# Pairing a minibinder with a Fusarium NAD(P)-binding domain

How can one small protein cover a hydrophobic patch, satisfy the backbone of an exposed strand and accommodate the charges around both? That is the problem posed by this site on an NAD(P)-binding domain-containing protein from Fusarium.

Target sequence: MAPHITVVPASTRVGTETIRWLLASSEKPLVRGIYRDTSKCPAEYTNTYNFEAVKGDVEIGDVLDFTGSDAVLYVPPPTYEKKMDLADWARQTATNVKDALHRASVKRLVILSGLGSQHVRGVGLACLNHETDQILDDALPDVTILQCTHFLEEFNRL

Starting 67-residue binder: MDIEKDLKELEELAKKDEKQGQIAYVAVQILLAIFRKGKPEKYKFEFDASNPSESLRKMEETFKKDQ

The two are predicted to dock like this:
Amino acid sequence: MAPHITVVPASTRVGTETIRWLLASSEKPLVRGIYRDTSKCPAEYTNTYNFEAVKGDVEIGDVLDFTGSDAVLYVPPPTYEKKMDLADWARQTATNVKDALHRASVKRLVILSGLGSQHVRGVGLACLNHETDQILDDALPDVTILQCTHFLEEFNRL
Amino acid sequence: MDIEKDLKELEELAKKDEKQGQIAYVAVQILLAIFRKGKPEKYKFEFDASNPSESLRKMEETFKKDQ
């Protein structure tokens, strides 16, 4: 059985590259990319039989559709240029993801954490990752946190 | 995880200075590896792009313990 893997948000640089590697793998997983704007999905993916682009927004949790996913890769996004407390943003978005995981009975979660924190001294990027991890660590029995160090947040979108 | 294969891929990405590519590759290997383990587990891995071989070695050791 091919696993079904959802990447959210999919439009980040890391999300896009993750989907590329997944689609190239010999396991041929079914891949769902969740985009705020599906026009940002690379055109080369639209003709790939094991890929679907789905509209969704972690800020608006009711629209996150993880139905059928065996695993979700969550790449915590920044505040989308909004002026709000990053800890509140992290709690809101991570809670939305948690609720969507439960609605779809997803059993496996991988979180990308620690991206770019070394280049944003005194700001809430470490807070984003910390608050997200706190909420999602116990969301499912099978949670993996990948904490990346010495990377710039600019590579993912800041 | 096939550590020799993974190290070769990470070395190629490092030659190209593709830090985001390294993260994406490691994330994919984790995603594929969690389906091969027999029971749900919680993991926290550190990936240090300046020392990818040590990071991968530690990940492999952790997965082996749970088999």

Every structure and binding outcome here is computed rather than measured.

The binder lays its second helix across the patch and pairs its strand with the target's. Each candidate mutates the reference, the best design so far, and only a predicted gain is carried forward. Residues belong to the binder unless marked as the target's.

## The second helix and its surroundings

Q: What does I34N+E41F do, at the helix's end and in the following loop?

A: It gives a predicted loss. I34 rests against target R108, which asparagine only grazes, and neighbouring F35 loses that contact too. Position 41 stays peripheral, so reduced packing at the helix's end may be responsible.

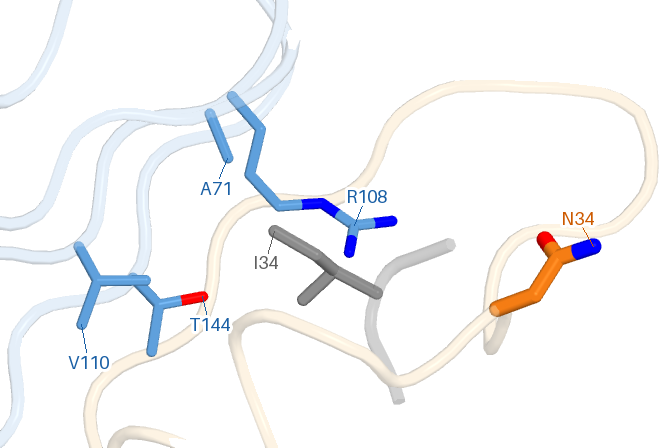
I34N near target R108 and V110, with the old side chain gray, the new one orange and target residues blue. Only one of the repeated predictions is pictured each time, with dashes for its possible hydrogen bonds; a bond that most other predictions lack is treated as absent in the text.

Q: What about Q20D+I23T, earlier in the helix?

A: Predicted binding is about the same. Position 20 loses its hydrogen bond to target R13, and the smaller T23 keeps target C148 but loses target L112 and L115. Those lost contacts appear dispensable here.

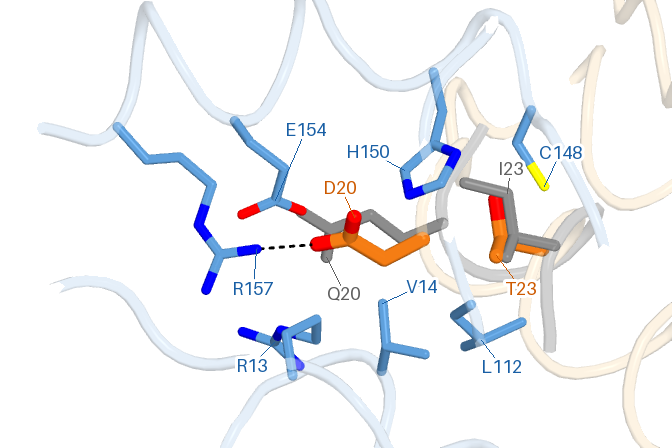
Q20D+I23T with target R13, V14, L112 and C148.

## The helix and the paired strand

Q: How does E18R+F45Y, spanning helix and strand, fare?

A: The predicted loss is large. R18 finds no lasting partner. Y45 keeps its backbone hydrogen bonds but no longer leans on target T144, suggesting that the added hydroxyl fits poorly.

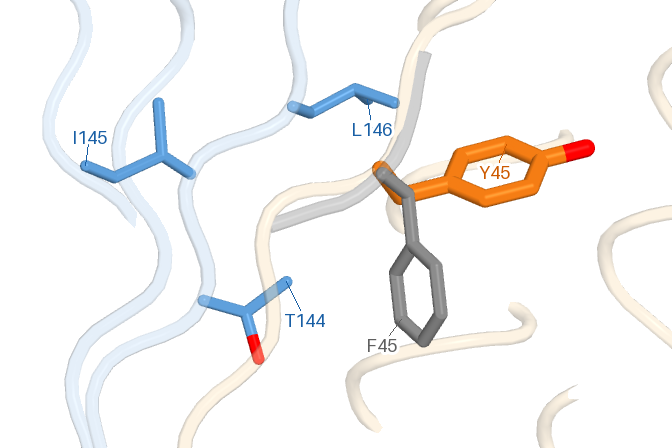
F45Y beside target T144, I145 and L146.

Q: And the pairing Q20Y+F45Y?

A: This candidate is expected to be a weaker binder. Y20 trades a hydrogen bond to target R13 for contact with target F151 and F155, while Y45 retains the old contacts. Either mutation could be responsible.

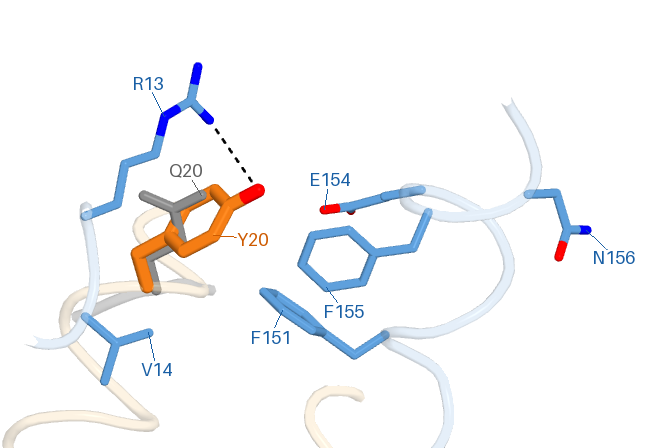
Q20Y among target R13, V14, F151 and F155.

Q: What happens with leucines in helix and strand, E18L+Y43L?

A: A loss is predicted. L18 makes no steady contact, and L43 preserves the strand pairing. Next door, however, K42 loses its salt bridge to target D138, which may contribute.

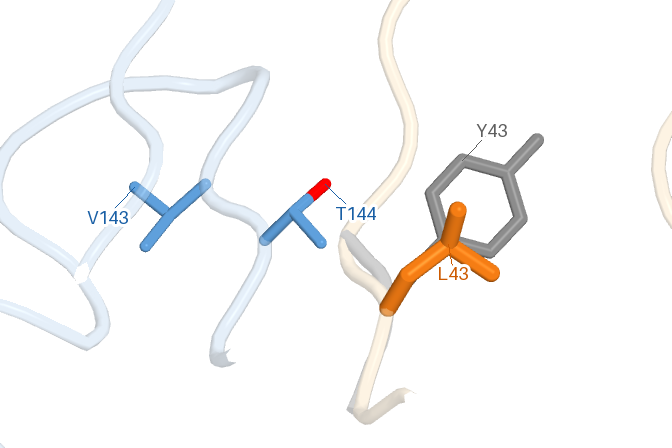
Y43L beside target V143 and T144.

Q: What comes of I23Y+D48F, in the helix and the loop after the strand?

A: It is expected to be a stronger binder and becomes the reference. Y23 keeps target L112 and C148, position 48 moves from target H150 to target T149, and F47 gains target C148. Aromatic packing may help, though neither mutation can be credited alone.

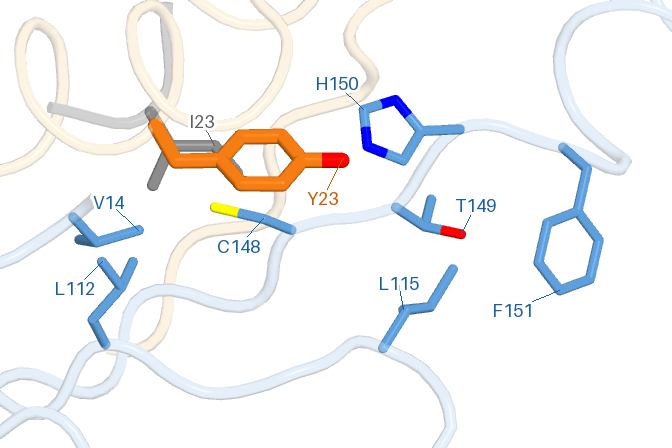
I23Y near target L112, L115 and C148.

Q: How does F45A+S50I, in the strand and following loop, compare?

A: It brings a predicted loss. Alanine gives up contact with target T144 and the backbone bonds to target I145 and Q147, I50 finds no partner, and the binder shifts. A larger side chain at 45 may hold the strand in place.

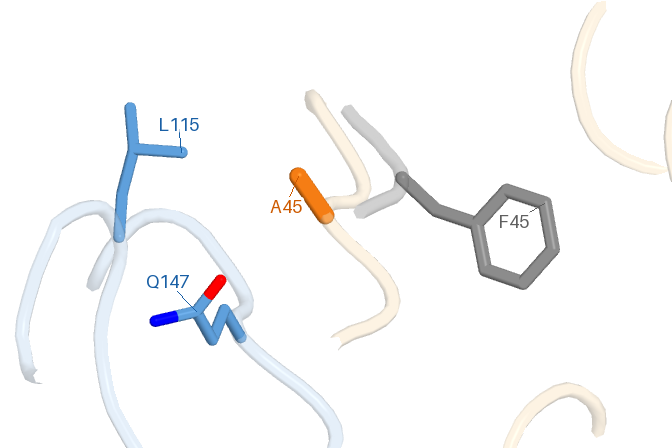
F45A near target L115 and Q147, with the old binder laid onto the new pose.

Q: What does Q22I+Y43H do across helix and strand?

A: It produces a large predicted gain and becomes the reference. I22 reaches target F151, a hydrophobic contact that glutamine lacks, while H43 retains tyrosine's strand contacts. The binder also repositions: L10 meets target W21, K19 forms a salt bridge with target E154 despite approaching positive target R13, and Y23 leaves target C148 to hydrogen-bond with target R13 and E154. This rearrangement plausibly underlies the gain.

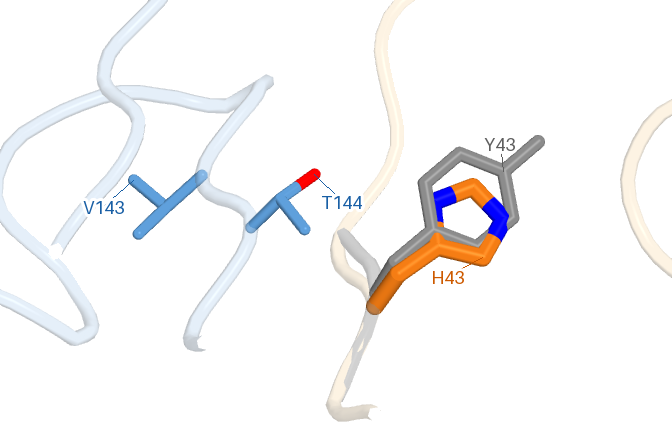
Y43H beside target V143 and T144.

Q: What follows from Y23I+K44T, again in helix and strand?

A: A much weaker binder is expected. I23 lies against target V14, L112 and C148, but has no hydroxyl for tyrosine's hydrogen bonds. T44 adds contact with target Q147, yet the binder shifts and K19 loses its salt bridge. The polar network seems to outweigh the new packing.

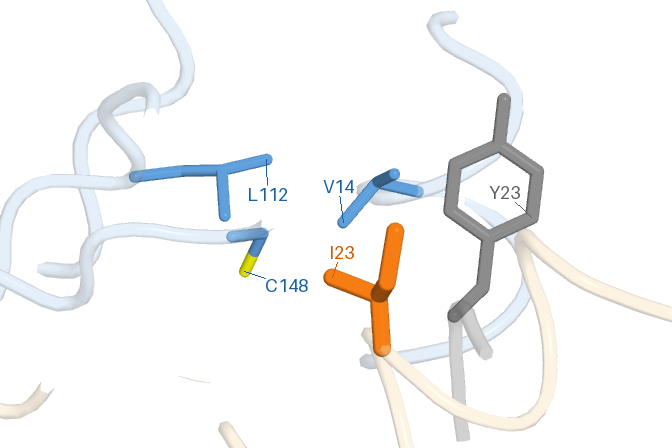
Y23I near target V14, L112 and C148, with the old binder overlaid on the new pose.

Q: How about K19Y in the helix with H43R in the strand?

A: The result is a large predicted loss. R43 gains a salt bridge to target D142 and a hydrogen bond to target T144, but Y19 forfeits the bridge to target E154. The binder moves and Y23 loses its bond to target R13, probably costing more than arginine adds.

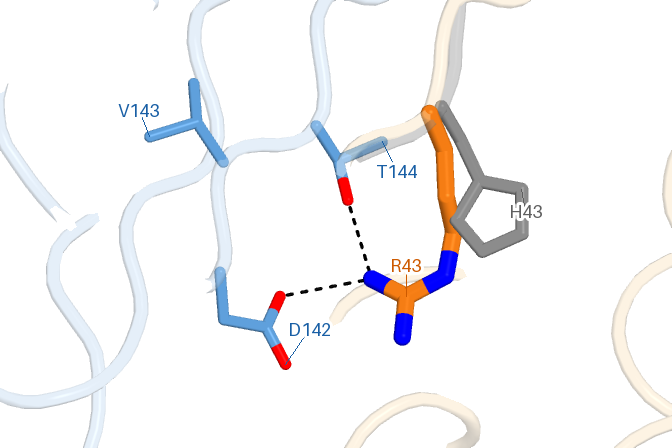
H43R with target D142, V143 and T144.

Q: What is the effect of F45L+F48D, in the strand and following loop?

A: Predicted binding hardly changes. L45 loses contact with target T144 and L146 but keeps the backbone pairing, and D48 only brushes target T149. Neither aromatic ring seems essential.

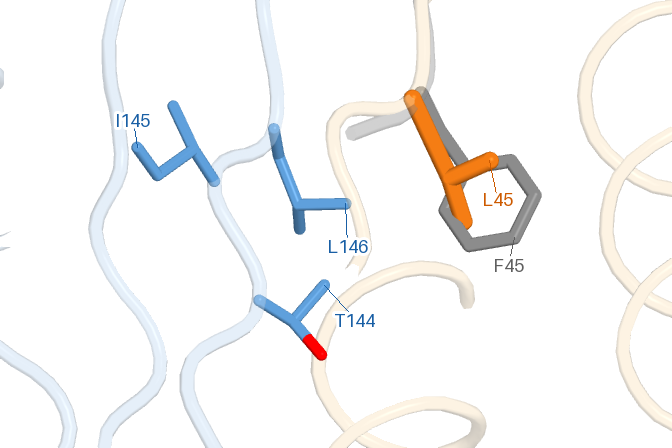
F45L beside target T144, I145 and L146.

Q: And E18K+Q29F, both in the second helix?

A: The prediction is essentially level. Position 18 still has no steady partner, and F29 touches target L146 as glutamine does, so the ring apparently adds little.

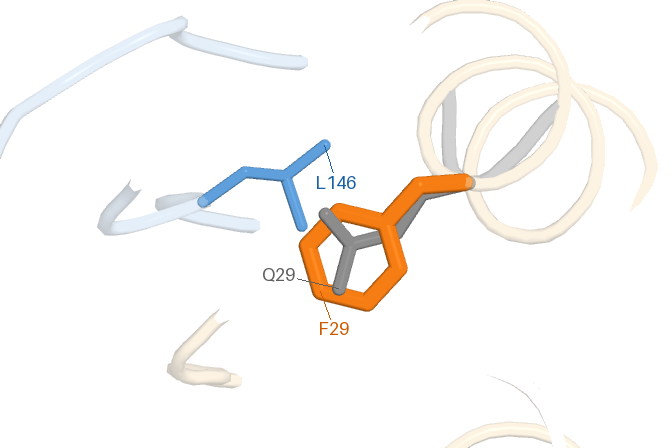
Q29F beside target L146.

## The flanking loops and their neighbours

Q: How does the helix and loop pair Y23I+S50K fare?

A: It is expected to be a far weaker binder. K50 reaches target H150, but I23 exchanges the bonds to target R13 and E154 for contact with target L112 and C148, and K19 loses its salt bridge. Two losses sharing Y23I suggest that tyrosine matters.

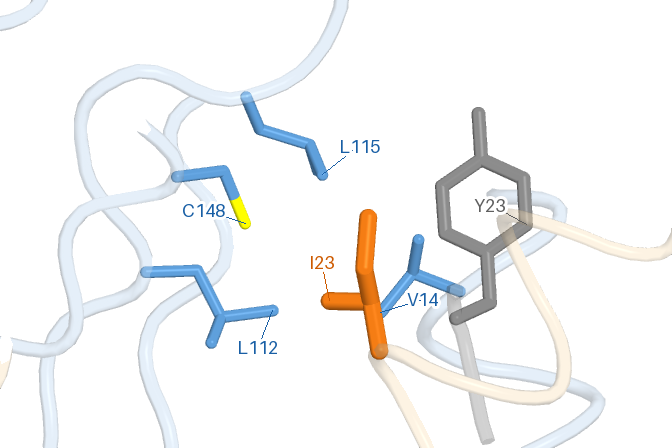
Y23I near target L112 and C148, with the old binder superimposed on the new pose.

Q: What happens in the strand and loop with H43Y+F48D?

A: A large loss is predicted. Y43 makes the same contacts as histidine and D48 releases target T149, while the binder shifts, parting L10 from target W21. Because F48D is tolerated alongside F45L, H43Y is the likelier cause, though its own contacts do not explain why.

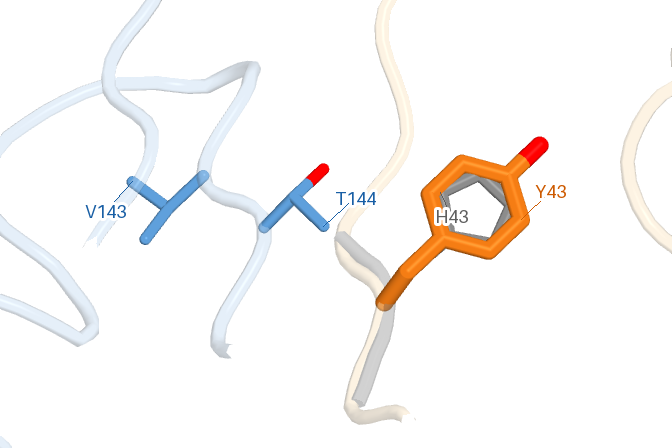
H43Y beside target V143 and T144.

Q: What about P40Y+E41F, in the loop before the strand?

A: This gives a large predicted loss. P40 sits against target P141 and D142, whereas tyrosine makes no lasting contact, and F41 remains marginal. Proline's rigidity may shape the approach to the strand, although E41F also appears in an earlier loss.

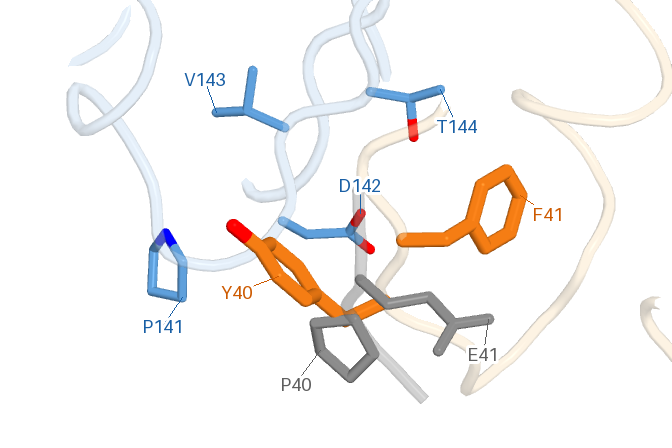
P40Y+E41F near target P141 to T144, with the old binder laid onto the new pose.

Q: What does L10I+F45Y do, in the first helix and the strand?

A: Predicted binding is much weaker. I10 loses target W21, Y45 loses target L146, and the binder shifts, breaking K19's salt bridge. Every candidate containing F45Y shows a predicted loss, but none tests it alone.

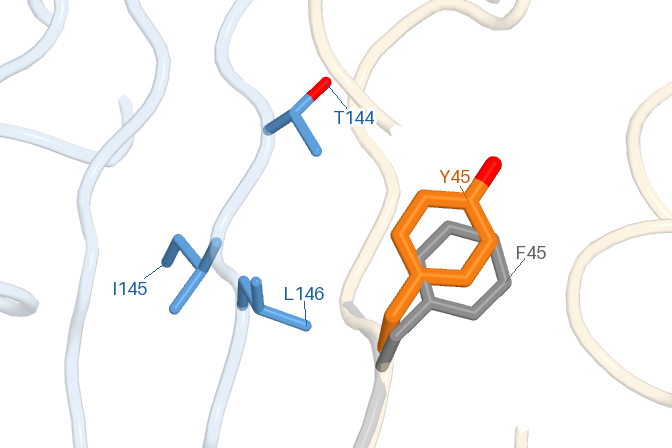
F45Y with target T144, I145 and L146.

## The whole interface

The best design carries Q22I+I23Y+Y43H+D48F. It is expected to be a much stronger binder than the start, and its interface is modelled with confidence.

Final sequence: MDIEKDLKELEELAKKDEKQGIYAYVAVQILLAIFRKGKPEKHKFEFFASNPSESLRKMEETFKKDQ

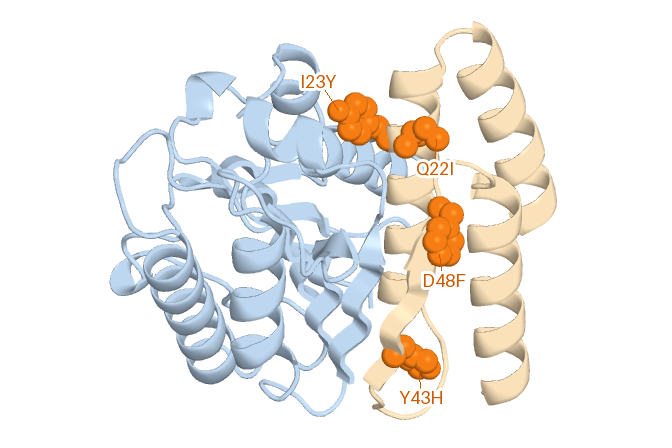
The final complex, with the target pale blue, the binder pale orange and mutated side chains as orange spheres.

The predictions favor a helix with a hydrophobic face and a polar edge. A27, V28, I30 and L31 cover the patch around target T18, W21 and L22, flanked by L10 on target W21 and I22 on target F151. At the edge, they favor tyrosine at 23 to hydrogen-bond with target R13 and E154, and lysine at 19 to pair with that glutamate.

Along the strand, they favor backbone pairing through positions 43, 45 and 47, with histidine at 43, phenylalanine or leucine at 45, and proline at 40 leading in. Positions 29 and 48 appear more tolerant. With the caution that all mutations come in pairs, the predictions argue against alanine or tyrosine at 45, asparagine at 34, phenylalanine at 41, and extra contacts gained at the expense of the polar network around Y23.